Q: What surface of the target does the binder cover?

A: A mostly helical face of CCR4-NOT transcription complex subunit 9 from Pentapetalae, where hydrophobic side chains are bordered by charged ones. The binder is a 77-residue minibinder with three helices. All structures and effects on binding described here come from computation, not experiment.

Q: The target sequence is: MEMGSELSKTVEFVATFIVQKILLDDVGLDYICTTAERFFAVGRVLGNMVAAIIDQPSSRLLKHIIRCYLRLSDNPRACDALRSCLPDMLRDATFSTCLREDQTTRRWLQQLLHNVGVSRVPTLQAGAGFDHMLVS

The starting binder, our first reference, is: NIKKFIKVIMKALLAFIKIFKSFAKDDGEYSPFFNRIIKILKSLYKKLKKLAKKIDDDDDDDDDAAEELEDAFSDFI

Backbone model:
């Protein structure tokens, strides 16, 4: 069933491309990060794509995924939420060999992990940064 | 094979364009942003339509078609 796997990867690539263009636009980032629903919908797309490429890692696809996460970390609420929902595979050595030849993506990943590890908002200790936004 | 993947991409692009047109109509504050995204998706759709026709004329170059597909996405960086 090779065709089904290839179609799924193709659709996820298109979704990731669209998400990247949205997030790189300043208005787009603000729009996505305005509500927890939008943030987690985007996070679901990106997380699914990370999981989809584990068996056949692609530095090109990974580059787009990491750029999207790095862009999300420019928003303080999204960055705080990424502390708990960023895929563990981006924090460990899963993709280290895949990224060996891509210094730019390694720099982006290092910056992302720094942003997520340093950017703590003390008033948002009860989980992801979006958990109680609608209560207020 | 590769032609079928391109057609799936084209269908997905049309669906996203339709969704963003609805958002642009419903939310005037964000309408210019949604229109910027729509323009990008329409441009990509046109490139893929030309690629799909090219593949019909030349069945022996699936590797070239795959490379052109990747290049079409790279043009929108």
């Amino acid at each position: 069933m090779e065709m089904g796997s290839e179609l799924s990867k193709t659709v996820e690539f298109v979704a990731t491309f669209i998400v990247q263009k949205i997030l790189l636009d300043d208005v787009g980032l603000d729009y996505i990060c305005t509500t927890a629903e939008r943030f987690f919908a985007v996070g679901r797309v990106l997380g699914n794509m990370v999981a989809a490429i584990i068996d056949q890692p692609s530095s090109r696809l990974l580059k787009h995924i990491i750029r999207c996460y790095l862009r999300l970390s420019d928003n303080p609420r999204a960055c705080d939420a990424l502390r708990s929902c960023l895929p563990d595979m981006l924090r460990d050595a899963t993709f280290s060999t895949c990224l060996r030849e891509d210094q730019t993506t390694r720099r982006w990943l290092q910056q992302l992990l720094h942003n997520v590890g340093v950017s703590r908002v003390p008033t948002l200790q009860a989980g992801a940064g979006f958990d109680h936004m609608l209560v207020s | 094979n590769i032609k079928k993947f391109i057609k799936v991409i084209m269908k997905a692009l049309l669906a996203f364009i339709k969704i963003f047109k609805s958002f642009a109509k419903d939310d005037g504050e964000y309408s210019p942003f949604f229109n910027r995204i729509i323009k990008i998706l329409k441009s990509l759709y046109k490139k893929l339509k030309k690629l799909a026709k090219k593949i019909d004329d030349d069945d022996d170059d699936d590797d070239d078609a795959a490379e052109e597909l990747e290049d079409a996405f790279s043009d929108f960086i």

In the binder's second helix, Phe34 rests against target Tyr31. Does Phe34→Gln bring about stronger binding than the reference?

A: No, predicted binding weakens sharply, and the mutant cannot be placed reliably on the target. A polar amide is probably a poor substitute for a ring against tyrosine.

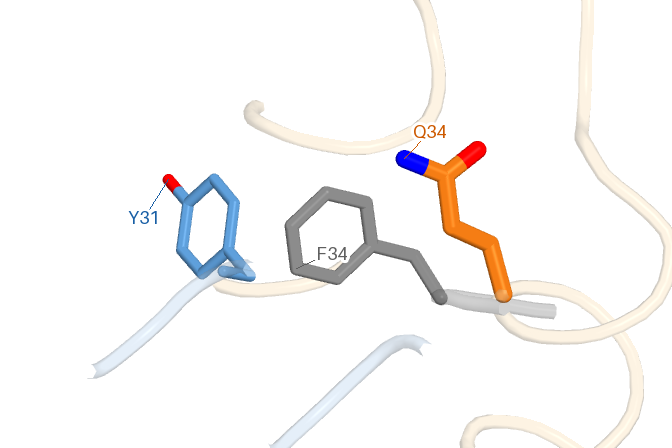
Phe34→Gln overlaid on the reference pose near target Tyr31, with the old side chain gray, the new one orange and target residues blue. In every panel, a dashed line is a polar contact in that particular model; a bond that most other predictions lack is treated as absent in the text.

Q: Glu70, in the third helix, forms a salt bridge with target Arg60. Is binding better after Glu70→Met, or not?

A: Better, by prediction, and this becomes the reference. Met70 gives up the salt bridge but lies against Arg60 and the target's Phe13 and Phe17. Covering those rings with a flexible, nonpolar chain seems worth more than the charge pair.

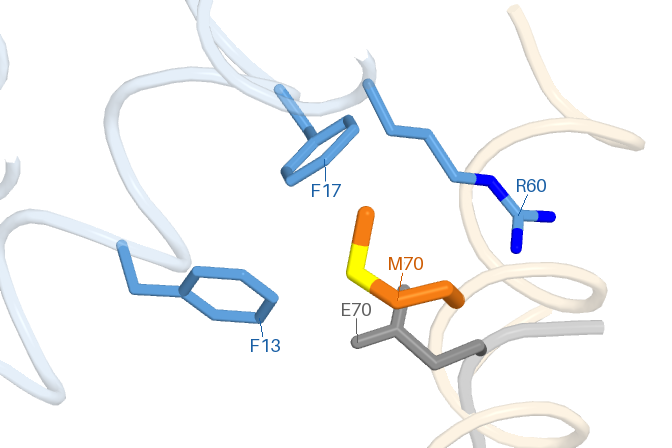
Glu70→Met with target Phe13, Phe17 and Arg60.

Q: Nearby Ser74 only grazes target Arg60 and His64. Is the Ser74→Glu mutant a stronger binder?

A: Yes, it is predicted to be stronger, and Glu74 joins Met70 in the reference. It forms a salt bridge with Arg60 and both hydrogen-bonds to and leans on His64. Its length and charge apparently engage partners that serine hardly reaches.

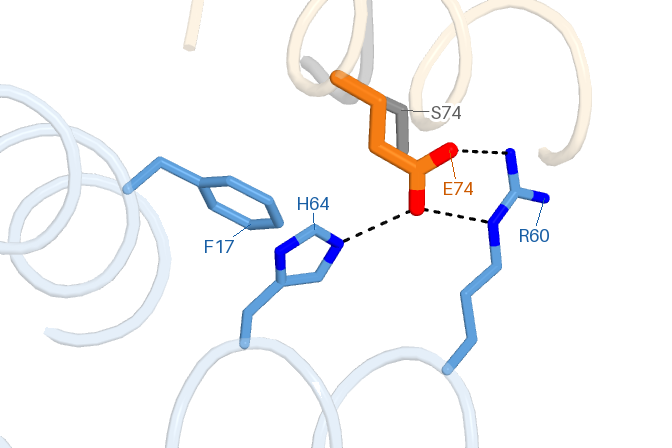
Ser74→Glu with target Phe17, Arg60 and His64.

Q: Phe34 contacts target Tyr31, and Ile77, at the binder's end, contacts target Phe17 and Gln20. What is the expected affinity change for Phe34→Lys + Ile77→Met?

A: A large predicted decrease. Lys34 still meets Tyr31, and Met77 adds target Lys21 to the old contacts. The glutamine result makes the lost ring at 34 a suspect, but this pair cannot settle the blame.

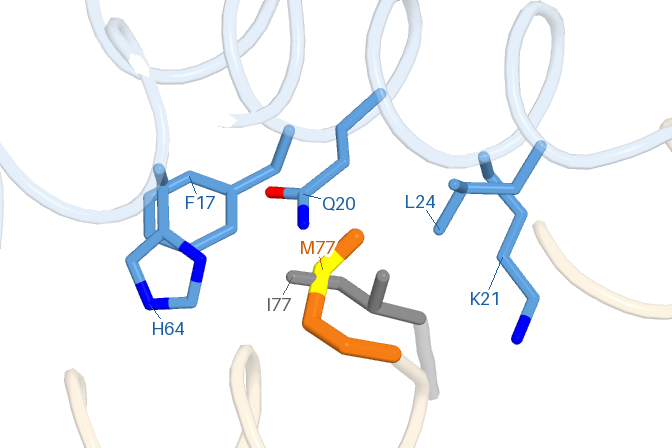
Ile77→Met with target Phe17, Gln20, Lys21, Leu24 and His64.

Q: Ile77 is therefore still on target Phe17 and Gln20. Can Ile77→Leu be regarded as beneficial for engaging the target?

A: No, it is computed to be inconsequential, so isoleucine stays. Leu77 also reaches target Lys21 and His64, with a backbone hydrogen bond to Lys21, yet these extra contacts bring no clear gain.

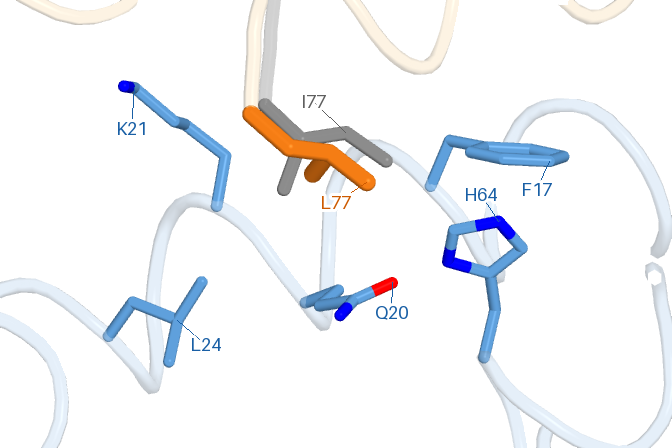
Ile77→Leu with target Phe17, Gln20, Lys21, Leu24 and His64.

Q: Phe73, in the third helix, sits against target Phe13 and Phe17. Could Phe73→Tyr give the binder a tighter hold?

A: No, the modelled hold is much looser. Tyr73 keeps both partners, touches target His64 and hydrogen-bonds to target Gln20, but binder Phe16 loses target Val11 and Ala15, and binder Phe20 loses target Ile22. Accommodating the hydroxyl may disturb hydrophobic packing elsewhere.

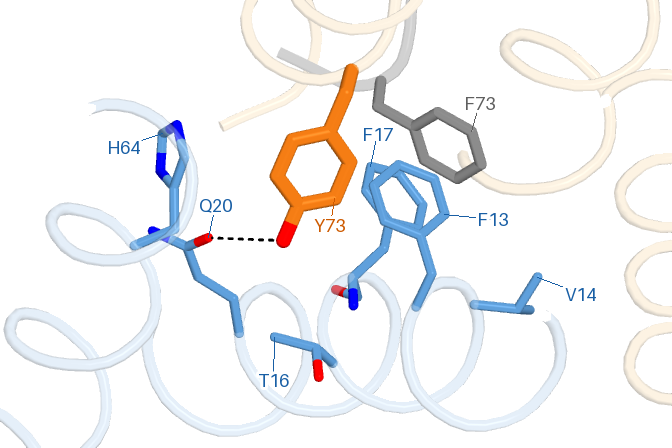
Phe73→Tyr with target Phe13, Val14, Thr16, Phe17, Gln20 and His64.

Q: Phe5, in the first helix, touches target Thr10, while Phe76, in the third, brushes target Lys21. Does Phe5→Thr + Phe76→His strengthen binding?

A: No, predicted binding is close to that of the reference, which stands. Thr5 and His76 make only glancing contact with the same partners, suggesting that neither original ring carries much of the interface.

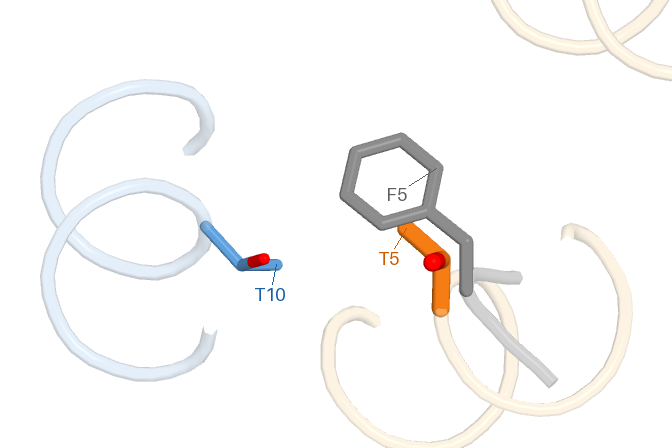
Phe5→Thr with target Thr10.

Q: Tyr30, in a binder loop, lies on target Val27 and Tyr31 and hydrogen-bonds to target Asp30. Phe73 has its aromatic partners, target Phe13 and Phe17. Is binding better after Tyr30→Gly + Phe73→Tyr, or not?

A: It is predicted to be far worse, with no dependable bound arrangement. Tyr73 is already costly alone, so the effect of removing the side chain at 30 stays uncertain.

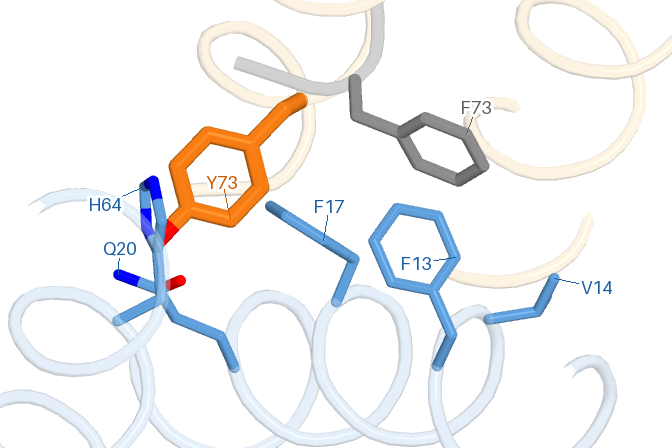
Phe73→Tyr overlaid on the reference pose near target Phe13, Val14, Phe17, Gln20 and His64.

Q: Back to Phe5, on target Thr10. Is the Phe5→Leu mutant a stronger binder?

A: No, it is expected to bind about as well and is not kept. Leu5 preserves the Thr10 contact, which evidently needs no aromatic ring.

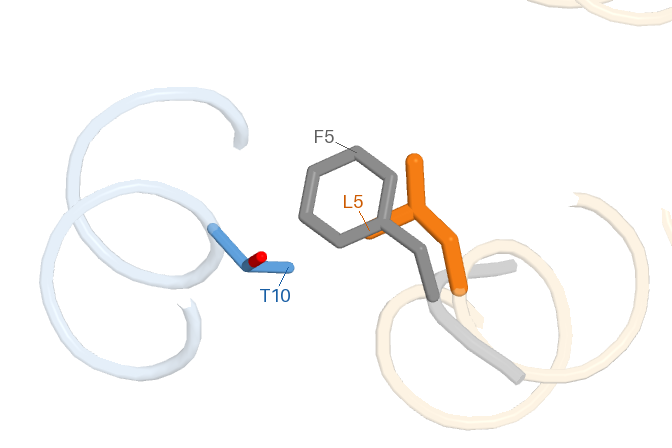
Phe5→Leu with target Thr10.

Q: Val8, a helical turn along, also touches target Thr10. What is the expected affinity change for Val8→Ser?

A: None to speak of in the prediction. Ser8 only skims Thr10, so valine's contact at this edge probably contributes little.

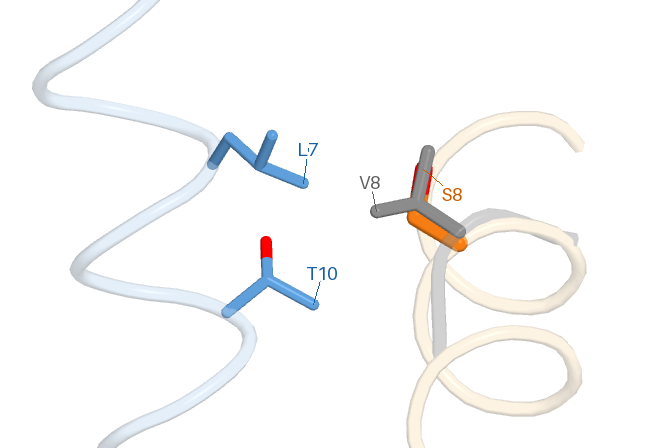
Val8→Ser with target Leu7 and Thr10.

Q: Tyr30 engages target Val27, Asp30 and Tyr31, and Leu41, in the second helix, meets target Ile18. Can Tyr30→Ala + Leu41→Asp be regarded as beneficial?

A: No, the pair is predicted to be detrimental. Ala30 retains only Tyr31, and Asp41 scarcely reaches Ile18. The lost ring, a charge beside a hydrophobic residue, or both could be responsible.

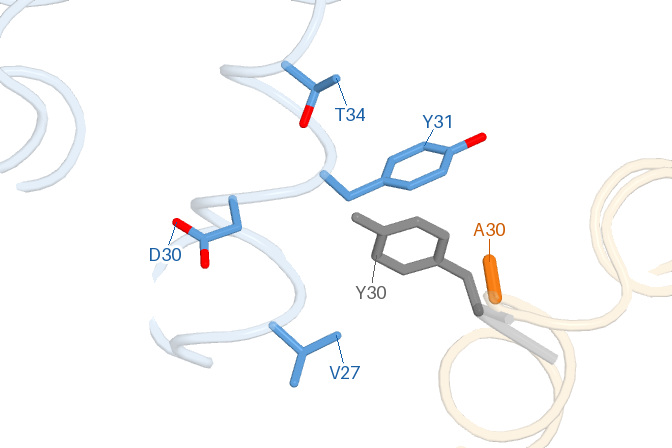
Tyr30→Ala with target Val27, Asp30, Tyr31 and Thr34.

Q: Ile9, in the first helix, nestles against target Phe13 and Val14, and Phe34 against target Tyr31. Could Ile9→Arg + Phe34→Met tighten the hold?

A: No, the computed hold is far looser. The binder shifts, and Arg9 leaves the hydrophobic patch for a salt bridge with target Glu12, while Met34 stays on Tyr31. The new charge pair may not repay the disturbed packing, though neither mutation is isolated.

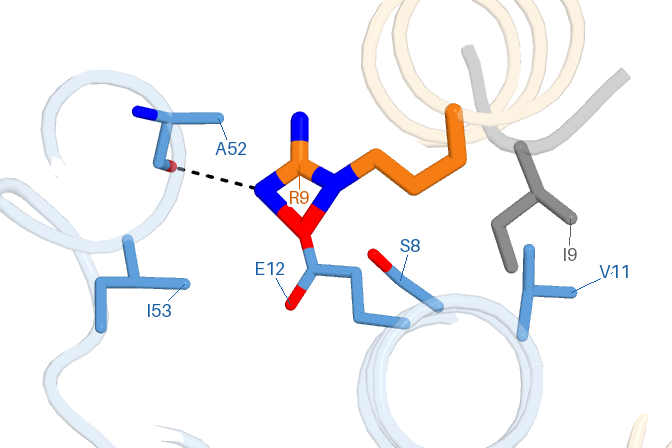
Ile9→Arg, with the reference binder overlaid on the new pose, near target Ser8, Val11, Glu12, Ala52 and Ile53.

Q: Leu13, also in the first helix, contacts target Val14. Does Leu13→Thr bring about stronger binding?

A: No, modelled binding roughly matches the reference. Thr13 nearly loses Val14, but binder Phe73 picks it up, and binder Phe76 settles on target Phe17 and Ile18, which may compensate.

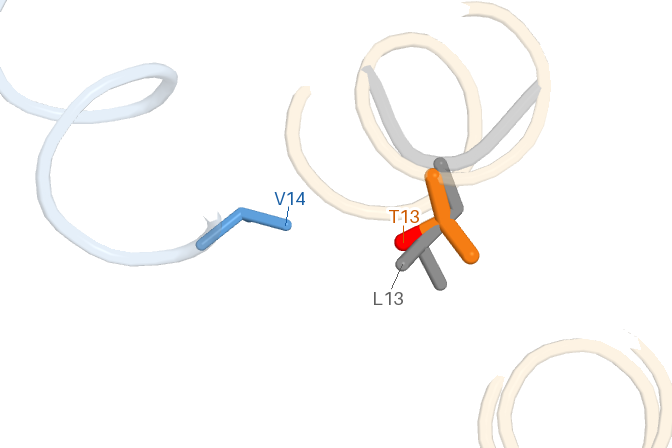
Leu13→Thr with target Val14.

Q: Ile9 remains on target Phe13 and Val14. Is binding better after Ile9→His, or not?

A: Not better; the prediction is essentially unchanged, and isoleucine stays. His9 lies against target Thr10 and Phe13, while binder Ala12 and Phe73 take over Val14, perhaps offsetting the lost contact.

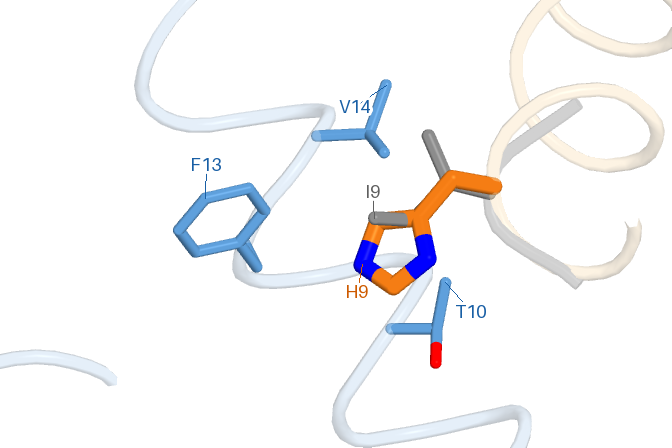
Ile9→His with target Thr10, Phe13 and Val14.

Q: Phe33, in the second helix, covers target Ile22, Asp25, Val27 and Gly28, while Ile77 touches target Phe17 and Gln20. Is the Phe33→Leu + Ile77→Leu mutant a stronger binder?

A: Yes, stronger by prediction, and both mutations enter the reference. Leu33 trades Ile22 for target Tyr31, Leu77 adds target Lys21 and His64, and binder Ile37 and Phe76 also engage Lys21. Since Leu77 alone makes little difference, the gain probably involves a better fit of Leu33, by itself or together with Leu77.

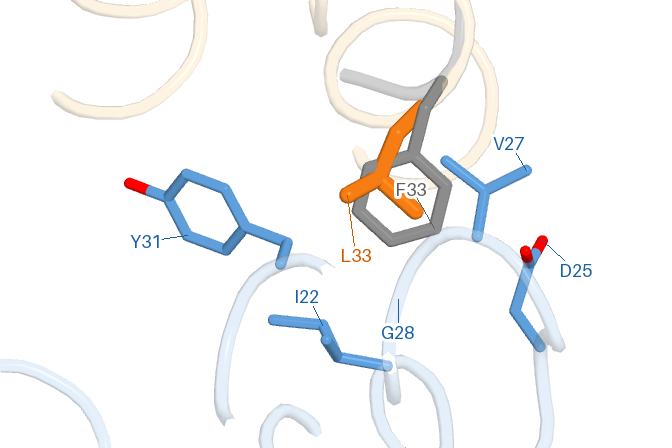
Phe33→Leu with target Ile22, Asp25, Val27, Gly28 and Tyr31.

Q: In this reference, Ile9 touches target Thr10, Phe13 and Val14. What is the expected affinity change for Ile9→Phe?

A: A steep predicted decrease. Phe9 keeps Phe13 and Val14 but loses Thr10. That hardly explains the size of the drop; perhaps the site accommodates histidine's smaller ring but not this one.

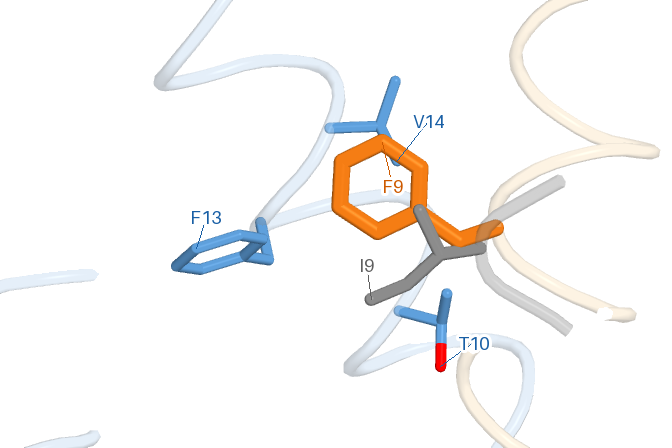
Ile9→Phe with target Thr10, Phe13 and Val14.

Q: Leu41 rests on target Ile18. Can Leu41→Phe be regarded as beneficial?

A: No, it is computed to be strongly detrimental. Phe41 still touches Ile18, but binder Phe16, Phe20 and Ile37 lose target Ala15, Ile18 and Lys21, respectively. The bulkier ring likely pushes its neighbors off the surface.

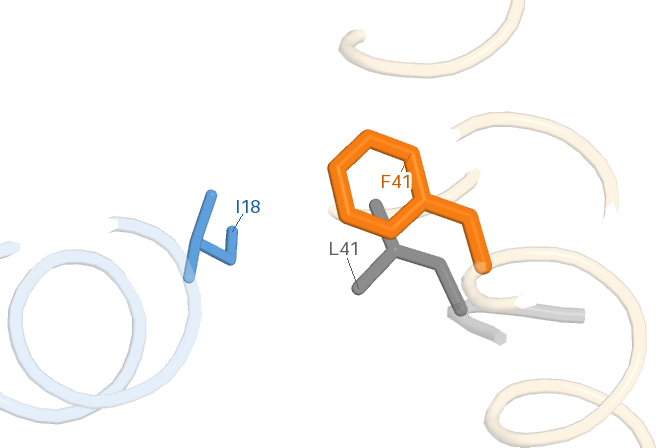
Leu41→Phe with target Ile18.

Q: In the first helix, Lys4 has no lasting contact with the target, and Ala12 just brushes target Val14. Could Lys4→Arg + Ala12→Ser give a tighter hold?

A: No, the predicted hold stays similar, and neither is kept. Arg4 grazes target Met3, and Ser12 skims target Thr10, Val11 and Val14, contacts probably too light to matter.

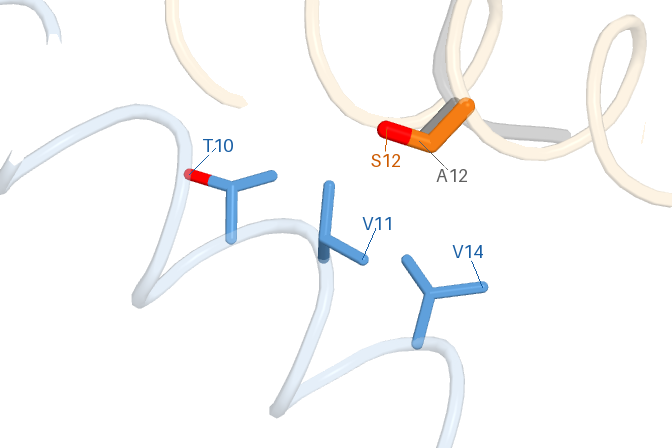
Ala12→Ser with target Thr10, Val11 and Val14.

Q: Glu74 pairs with target Arg60 and both hydrogen-bonds to and leans on target His64. Does Glu74→Asp bring about stronger binding?

A: No, predicted binding weakens. Asp74 keeps the salt bridge and hydrogen bond, and binder Glu67 also pairs with Arg60, but the packing against His64 is gone. Glutamate's extra methylene appears to matter alongside its charge.

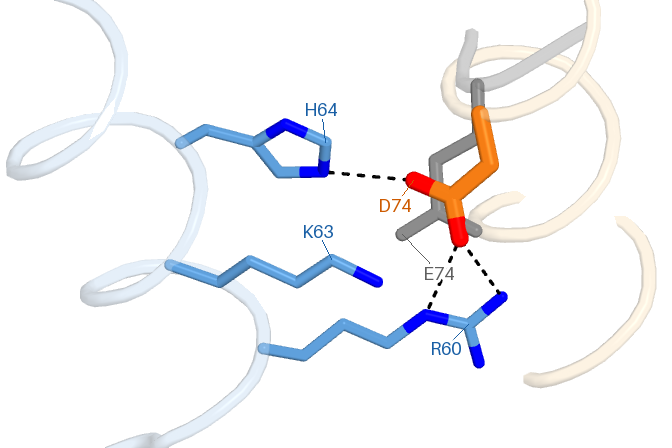
Glu74→Asp with target Arg60, Lys63 and His64.

Q: Which design comes out best overall?

A: The one carrying Phe33→Leu + Glu70→Met + Ser74→Glu + Ile77→Leu. It is predicted to bind far better than the start, with a confidently modelled interface.

Its sequence is: NIKKFIKVIMKALLAFIKIFKSFAKDDGEYSPLFNRIIKILKSLYKKLKKLAKKIDDDDDDDDDAAEELMDAFEDFL

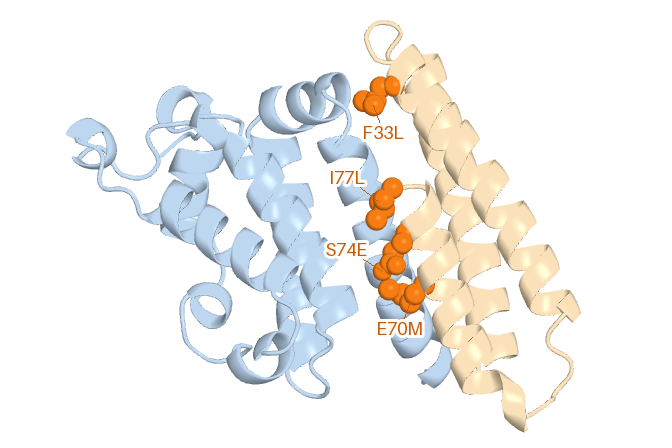
The whole final complex, with the target pale blue, the binder pale orange and side chains that differ from the start as orange spheres.

Q: What does this target want from a binder?

A: The predictions favor closely fitted nonpolar side chains with acidic support at the border. Binder Met70 and Phe73 cover target Phe13 and Phe17, with Leu77 alongside. Binder Leu33 and Phe34 suit the patch around target Tyr31, and Leu41 and Ile9 suit target Ile18 and Val14, respectively. At binder position 74, a long acidic chain serves target Arg60 and His64 best among those tried.

Binder Phe16, Phe20 and Ile37 add hydrophobic contacts, and Arg36 pairs with target Asp25, though none is tested by mutation. Tyr30 is changed only in pairs, so its own worth is uncertain. Binder positions 5, 8 and 13 look tolerant.

The predictions argue against phenylalanine at binder positions 9 and 41, a hydroxyl on the ring at 73, a shorter acid at 74 and giving up the ring at 34. They also discourage adding a hydrogen bond or salt bridge where it costs hydrophobic packing.